Substitutions in a minibinder against a DUF3013 family protein

The target was a DUF3013 family protein from Lapidilactobacillus.

Target sequence: MDMLSYFDEQIEALDFAGDLNVNWDQDIRSFELEILMTGQTNQLEIEDQEGALKDDEVQYDDAILIYDETKVDGREYADNYLTTIAFNGRQGLSRAIAQGLFAYLKDLLDDGMSDFLDFLDPEMSVATFQLDWDQTAFTQHVQQAEEQGITDFLSYPKY

Starting binder sequence: MKISDIDFDNLDGTGTFSQTVLDKQLTLIIISPPIEERDDDDIYELTVIRNGEEKTYRGTKKAIYYIILNVLSSFRREIREAIMQ

Modelled complex:
């Protein structure tokens, strides 16, 4: 099974209330999992040079970079991603890592959407919102997949 | 740049926050009231300079925070589009 087909299946299985999309670029041999949460809030006290603003849409966008370490150094872009995950392009992506990723994403995104909606609620005293990557929790999910005997690798999409 | 990199509660006067990635530029300039004079109705000024274009907003701390969240989301998408050409 290739990485793109696996990601598509796992995204469908997550039942995420926001938007989770996979982007693949064969030139840099990297995948991007984009997380988008969109909501509405009443903003009664915002103005720009043209006067009071009426558009109360709030978006939170983040992404995970999954990169071939034989082709790029994804750490160069780390500040623009929630996290980066390297794989050896000669082997492919460990299916245990991929399964652990989506198991962790279920927890992260379920909690994250709830927190995002609380942040948008004017009746809640929540001042900020950000997704935070918990490397320990992610690693534990990967270890659980390994303990299930998962040892195979996901390949690049065939071109 | 993450929203958590901006410490609104300890900002006194003008704060400037800048990032450049792949020749894409974002600068946020925030003018706050003095710390000892703040309440929920105080007005902040935000200037967003993005790839040479400038826009200024005025609003409460939470309202400005919403604008910053939208701008950061849009800028991240622009950067990722440049990476993933």
């Amino acid at each position: 099974m290739d990485m793109l087909s696996y990601f598509d299946e796992q995204i469908e299985a997550l039942d995420f209330a926001g938007d989770l999309n996979v982007n693949w670029d064969q030139d840099i041999r990297s995948f991007e999992l984009e997380i988008l949460m969109t909501g509405q809030t009443n903003q009664l006290e915002i103005e720009d040079q043209e006067g009071a603003l009426k558009d109360d849409e709030v978006q939170y966008d983040d992404a995970i970079l999954i990169y071939d370490e034989t082709k790029v150094d994804g750490r160069e872009y780390a500040d623009n991603y929630l996290t980066t995950i390297a794989f050896n392009g000669r082997q492919g992506l460990s299916r245990a890592i991929a399964q652990g990723l989506f198991a962790y994403l279920k927890d992260l995104l379920d909690d994250g959407m709830s927190d995002f909606l609380d942040f948008l609620d004017p009746e809640m005293s929540v001042a900020t919102f950000q997704l935070d990557w918990d490397q320990t929790a992610f690693t534990q999910h990967v270890q659980q997949a390994e303990e299930q005997g998962i040892t195979d690798f996901l390949s690049y999409p065939k071109y | 740049m993450k929203i958590s990199d901006i410490d609104f509660d300890n900002l006194d006067g003008t704060g400037t926050f800048s990032q450049t990635v792949l020749d894409k530029q974002l600068t946020l300039i925030i003018i706050s009231p003095p710390i000892e004079e703040r309440d929920d109705d105080d007005i902040y000024e935000l200037t967003v300079i993005r790839n040479g274009e400038e826009k200024t907003y005025r609003g409460t701390k939470k309202a400005i925070y919403y604008i910053i969240l939208n701008v950061l989301s849009s800028f991240r998408r622009e950067i990722r589009e440049a990476i993933m050409q």

All structures and changes in binding described here were predicted by computation, and none was measured.

1. The first variant combined L22N, in a loop, with N70S, in the binder's helix, and predicted binding was essentially unchanged from the starting design, which remained the baseline. Position 22 made no lasting contact with either side chain. N70 had hydrogen-bonded to the backbone of target E57 and Q59, whereas the shorter serine reached only Q59. Binder S73 also lost its bond to Q59, but these losses carried no evident net cost.

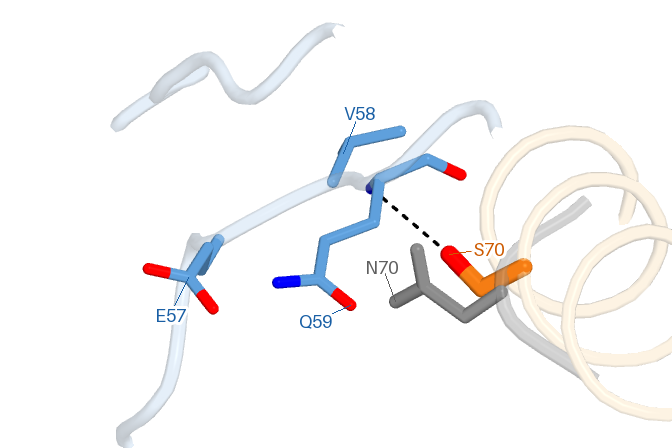
N70S beside target E57, V58 and Q59, with the old side chain in gray, the new one in orange and target residues in blue. In every panel, a dashed line is a polar contact in that particular model; the text counts only contacts that most of the models share.

2. The helix substitutions Y66Q and L69N left predicted binding about where it was. Y66 had rested against target T41, V58, F119 and L120 and bonded to the F119 backbone; glutamine touched only L44 and F119. N69 kept the leucine's contact with target F119 but not Y60. New hydrogen bonds from binder K62 to the backbone of target D121 and M124 may have offset the loss of hydrophobic packing.

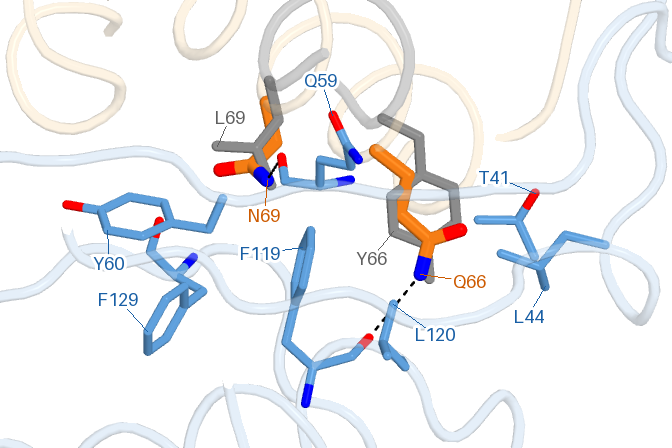
Y66Q and L69N among target residues including T41, L44, Y60, F119 and L120.

3. A63N and R80V, both in the helix, were together neither favored nor disfavored by the calculation. Valine retained contact with target E32 and Y81 but gave up the arginine's salt bridges to E32, E34 and D61. Meanwhile, N63 extended the alanine's contact with target I46 to L44 and E45 and bonded to the E45 backbone. A gain at one site may have masked a loss at the other.

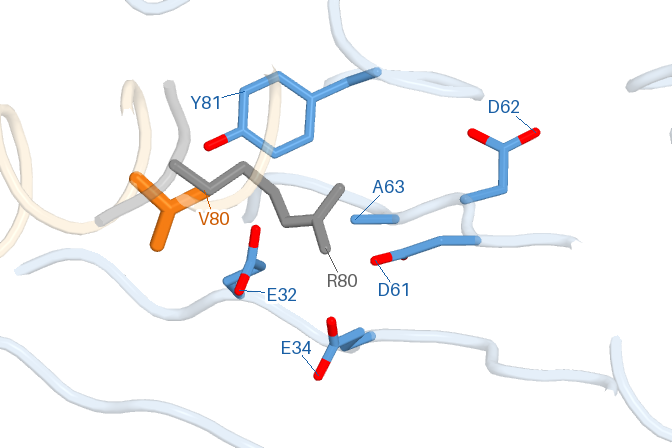
R80V with target E32, E34, D61 and Y81.

4. With K55Y in the fourth strand and Q85Y at the C terminus, the variant was predicted to bind about as tightly as the baseline. The salt bridge from K55 to target D48 disappeared, and Y55 only grazed Q49. Position 85 lost its backbone hydrogen bond to target D25 and found no stable replacement. Neither polar interaction appeared essential.

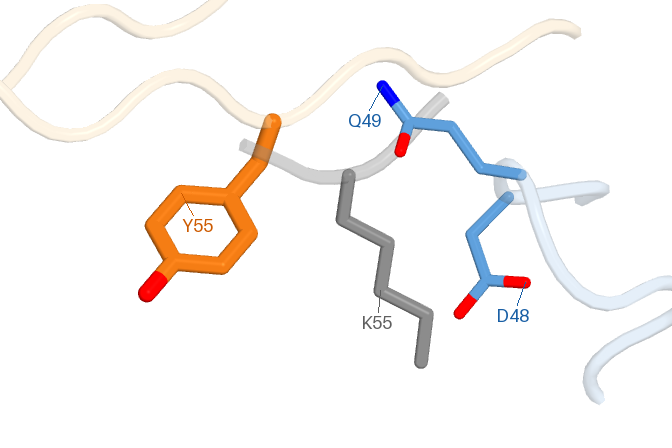
K55Y near target D48 and Q49.

5. The helix substitutions S73E and I79T reduced predicted binding. S73 had hydrogen-bonded to the backbone of Q59 and D61 in a target strand; glutamate lay against Y60 and D61 and kept only the D61 bond. T79 exchanged packing against target N80 for a hydrogen bond to it. A larger, acidic side chain beside target D61 was a plausible cause, although the two substitutions were not separated.

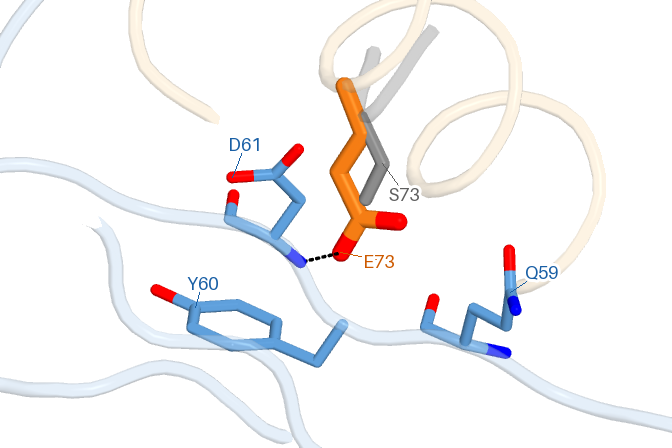
S73E alongside target Q59, Y60 and D61.

6. R58N in the fourth strand, paired with I83W in the helix, made no appreciable difference to predicted binding. The hydrogen bond between position 58 and target E47 survived, as was reasonable for a bond joining two backbones. W83 kept the isoleucine's contacts with target Y77 and Y81, reached I28 and hydrogen-bonded to Y81. Other contacts lapsed, including binder M84 with target E32, and the larger ring brought no net advantage.

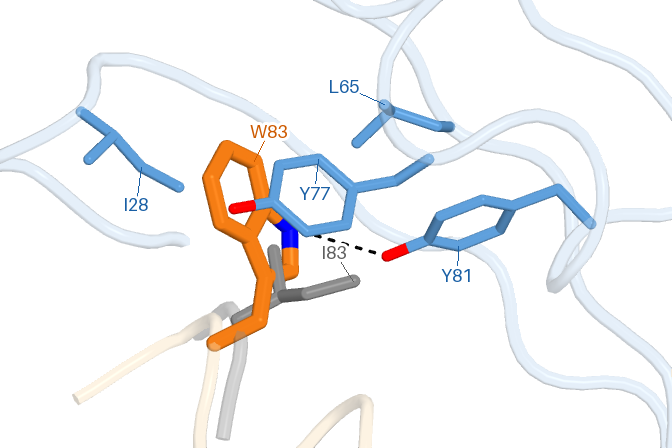
I83W with target I28, L65, Y77 and Y81.

7. The variant carrying S4T, in the N-terminal loop, and S73E was predicted to bind more weakly. T4 touched target Q130 without the serine's hydrogen bond. E73 made neither of the backbone bonds formed by S73 and placed its negative charge close to that of target D61. A second setback with S73E, under a different partner substitution, pointed to the glutamate as the likely liability.

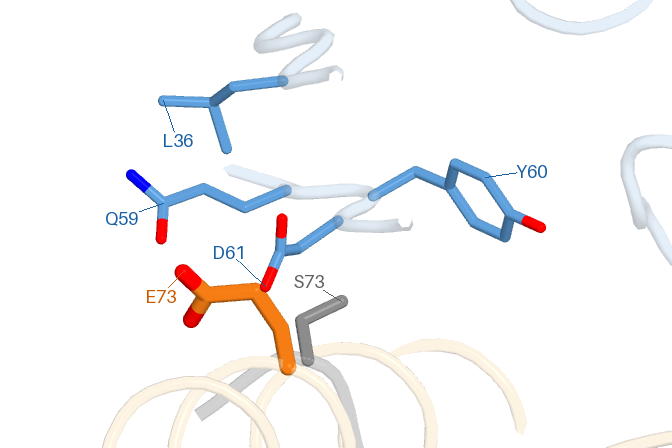
S73E with target L36, Q59, Y60 and D61.

8. When I83W was combined with Q85K, predicted binding was effectively unchanged. The tryptophan contacted target I28, L65 and V72 in addition to Y77 and Y81, and again bonded to Y81. K85 lost the backbone hydrogen bond to target D25, and binder M84 again left target E32. This largely hydrophobic patch seemed to have room for a bigger residue without rewarding it.

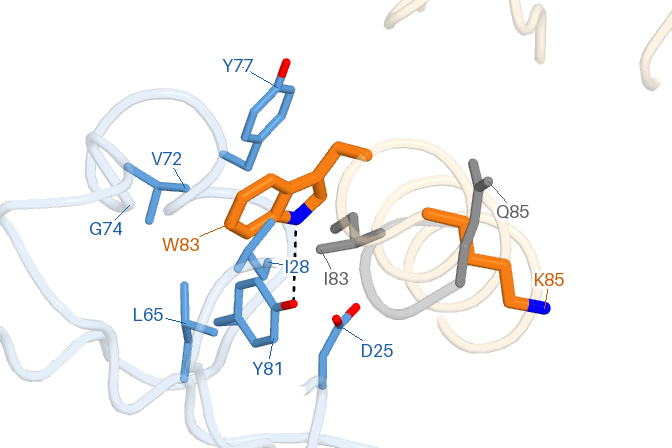
I83W and Q85K among target residues including D25, I28, L65, V72, Y77 and Y81.

9. The calculation disfavored R58F with S73D. F58 preserved the backbone pairing with target E47 and added packing against that residue. D73 bonded to the backbone of target D61 but no longer to Q59. All three variants with an acid at position 73 had thus fallen below the baseline. Because aspartate is shorter than glutamate, the charge or the missing Q59 bond seemed a better explanation than length alone.

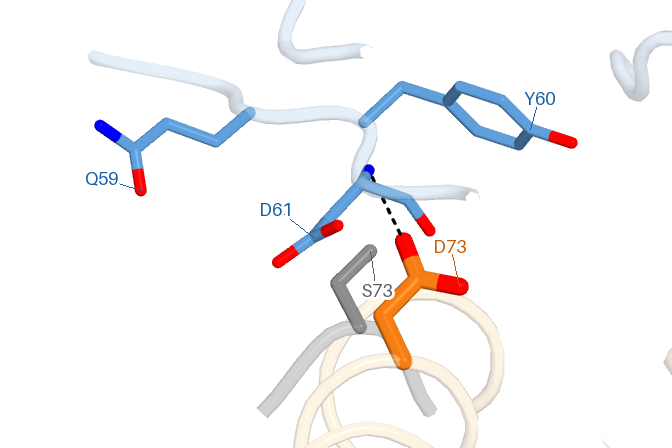
S73D next to target Q59, Y60 and D61.

10. K55N and L69Y gave predicted binding comparable to that of the baseline, which was still the starting design. N55 lost the salt bridge to target D48 and had only marginal contact with Q49. Y69 kept the packing against target Y60 and F119, and added both packing and a backbone hydrogen bond at F129. The two effects may have cancelled, or both may have been small.

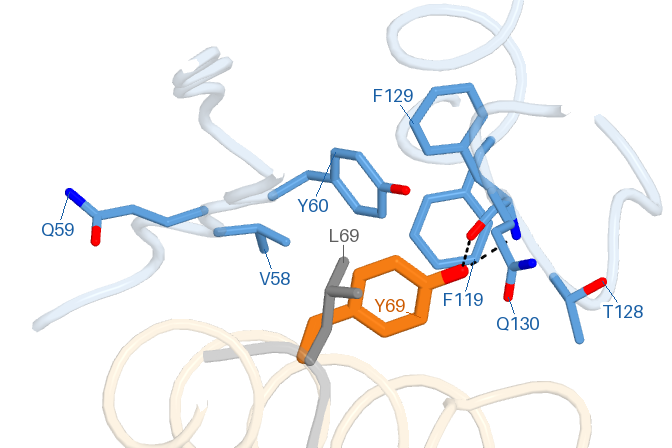
L69Y with nearby target residues, including Y60, F119 and F129.

11. V21A in the first strand and T60I in the loop before the helix greatly improved predicted binding, and this variant became the baseline. Position 21 only brushed target N80 before and after. T60 had scarcely met target E45, whereas I60 formed a backbone-to-backbone hydrogen bond with it. Binder R38 gained a salt bridge to E45, S73 gained contact with target Y60, and Y66 moved its hydrogen bond from the backbone of target F119 to that of L120. Isoleucine may have settled the loop against the target, although its share of the gain was not isolated from that of V21A.

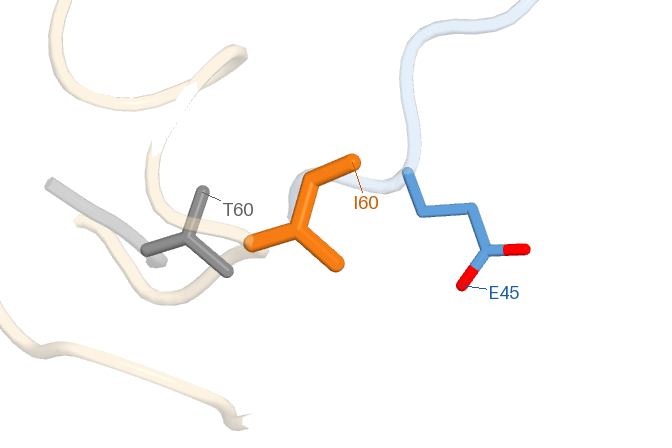
T60I beside target E45.

12. Adding L69W and N70S to the new baseline reduced predicted binding. W69 kept the leucine's contacts with target V58, Y60 and F119, reached Q59 and F116, and bonded to the F129 backbone. S70, however, lost all stable contact, including the asparagine's bonds to the backbone of target E57 and Q59. Binder S4 also lost its bonds to target Q130, and R38 its salt bridge. Since N70S had been tolerated in the first variant, any cost probably depended on the bulky neighbor or the altered baseline.

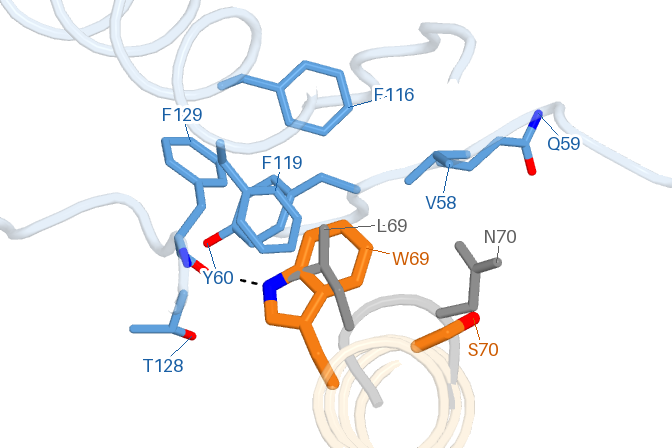
L69W and N70S among target residues including V58, Q59, Y60, F116, F119 and F129.

13. A variant with T56K in the fourth strand and R80L was predicted to bind more weakly than the baseline. K56 settled against target Q49. L80 touched only target E32, losing the salt bridges to E32, E34 and D61 and the packing against D62, A63 and Y81, and the binder shifted on the target. Removing the positive charge from this acidic cluster probably contributed. The earlier R80V had been tolerated, but it retained Y81 and came with possible compensation from A63N.

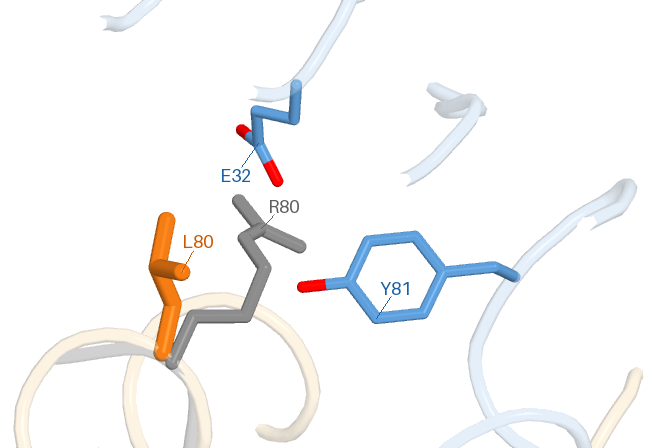
R80L with target E32 and Y81, the old binder superimposed on the new pose.

14. Y57W in the fourth strand, together with I83W, was disfavored by the calculation. W57 kept the tyrosine's contacts with target I46 and D48 but lost L53. W83 reached target I28 and L65 and retained Y77, but left N80 and Y81. The salt bridge from binder R38 was also absent. Both earlier I83W variants had been neutral and had kept Y81, so the decline could have reflected Y57W, the different seating of W83, or both.

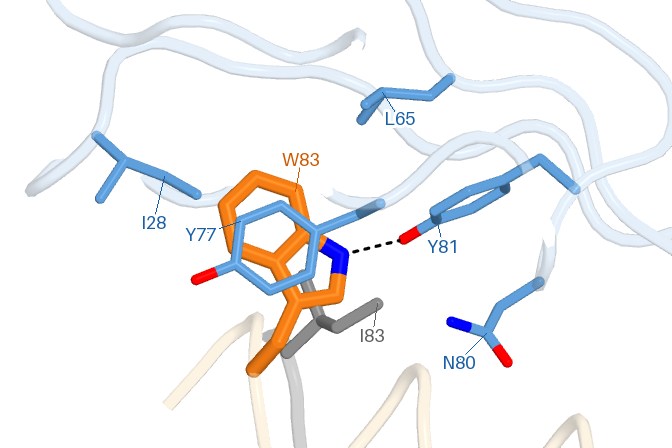
I83W with target I28, L65, Y77, N80 and Y81.

15. With the helix substitutions Y65Q and R76I, the variant was predicted to bind more tightly, and both were carried forward. Q65 kept the tyrosine's contact with target A127 but not F119. I76 gave up a salt bridge to target D62 and only skimmed N80. Binder K62 gained packing against target L44 and P122, while the bonds from S4 to target Q130 and the salt bridge from R38 to target E45 disappeared. These contacts did not readily explain the improvement.

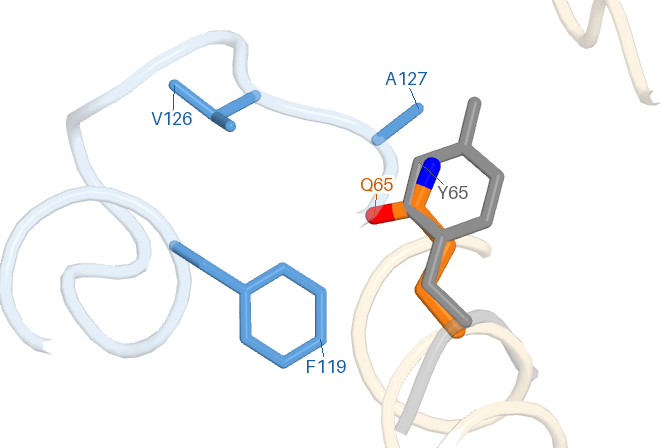
Y65Q near target F119, V126 and A127.

The best design was variant 15, which carried V21A, T60I, Y65Q and R76I. It was predicted to bind far more tightly than the starting design, and its interface was modelled with confidence.

Final binder sequence: MKISDIDFDNLDGTGTFSQTALDKQLTLIIISPPIEERDDDDIYELTVIRNGEEKTYRGIKKAIQYIILNVLSSFIREIREAIMQ

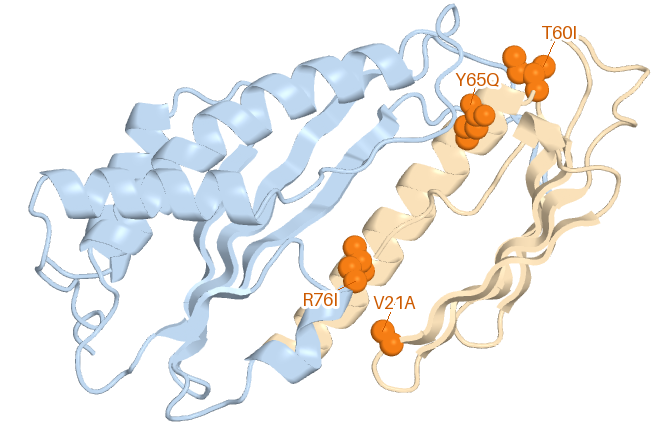
The final complex, with the target in pale blue, the binder in pale orange and the side chains that differ from the start as orange spheres.

Overall, the predictions favored a binder helix that combined hydrophobic packing, hydrogen bonds to the target backbone and well-placed positive charge. Binder A63, Y66, I67 and L69 covered a surface formed by target L44, I46, V58, Y60, F119 and L120, although some polar replacements were tolerated. Binder K62 bonded to the backbone of target F119 and V126, and the small, neutral N70 and S73 to that of E57, Q59 and D61. Binder R77 paired with target D61, and R80 with E32, E34 and D61, while isoleucine sufficed at position 83 against target Y77 and Y81. Outside the helix, binder Y57 lay against target D48 and L53, and position 58 held target E47 through its backbone with every side chain tried.

The favored substitutions came in pairs: isoleucine at 60, which finally rested against target L44, with alanine at 21, and glutamine at 65 with isoleucine at 76. The predictions argued most consistently against an acidic residue at 73 and, less firmly, against removing R80 or shortening N70. They gave no support to enlarging side chains merely to add contact, since no variant with tryptophan at 57, 69 or 83 improved predicted binding.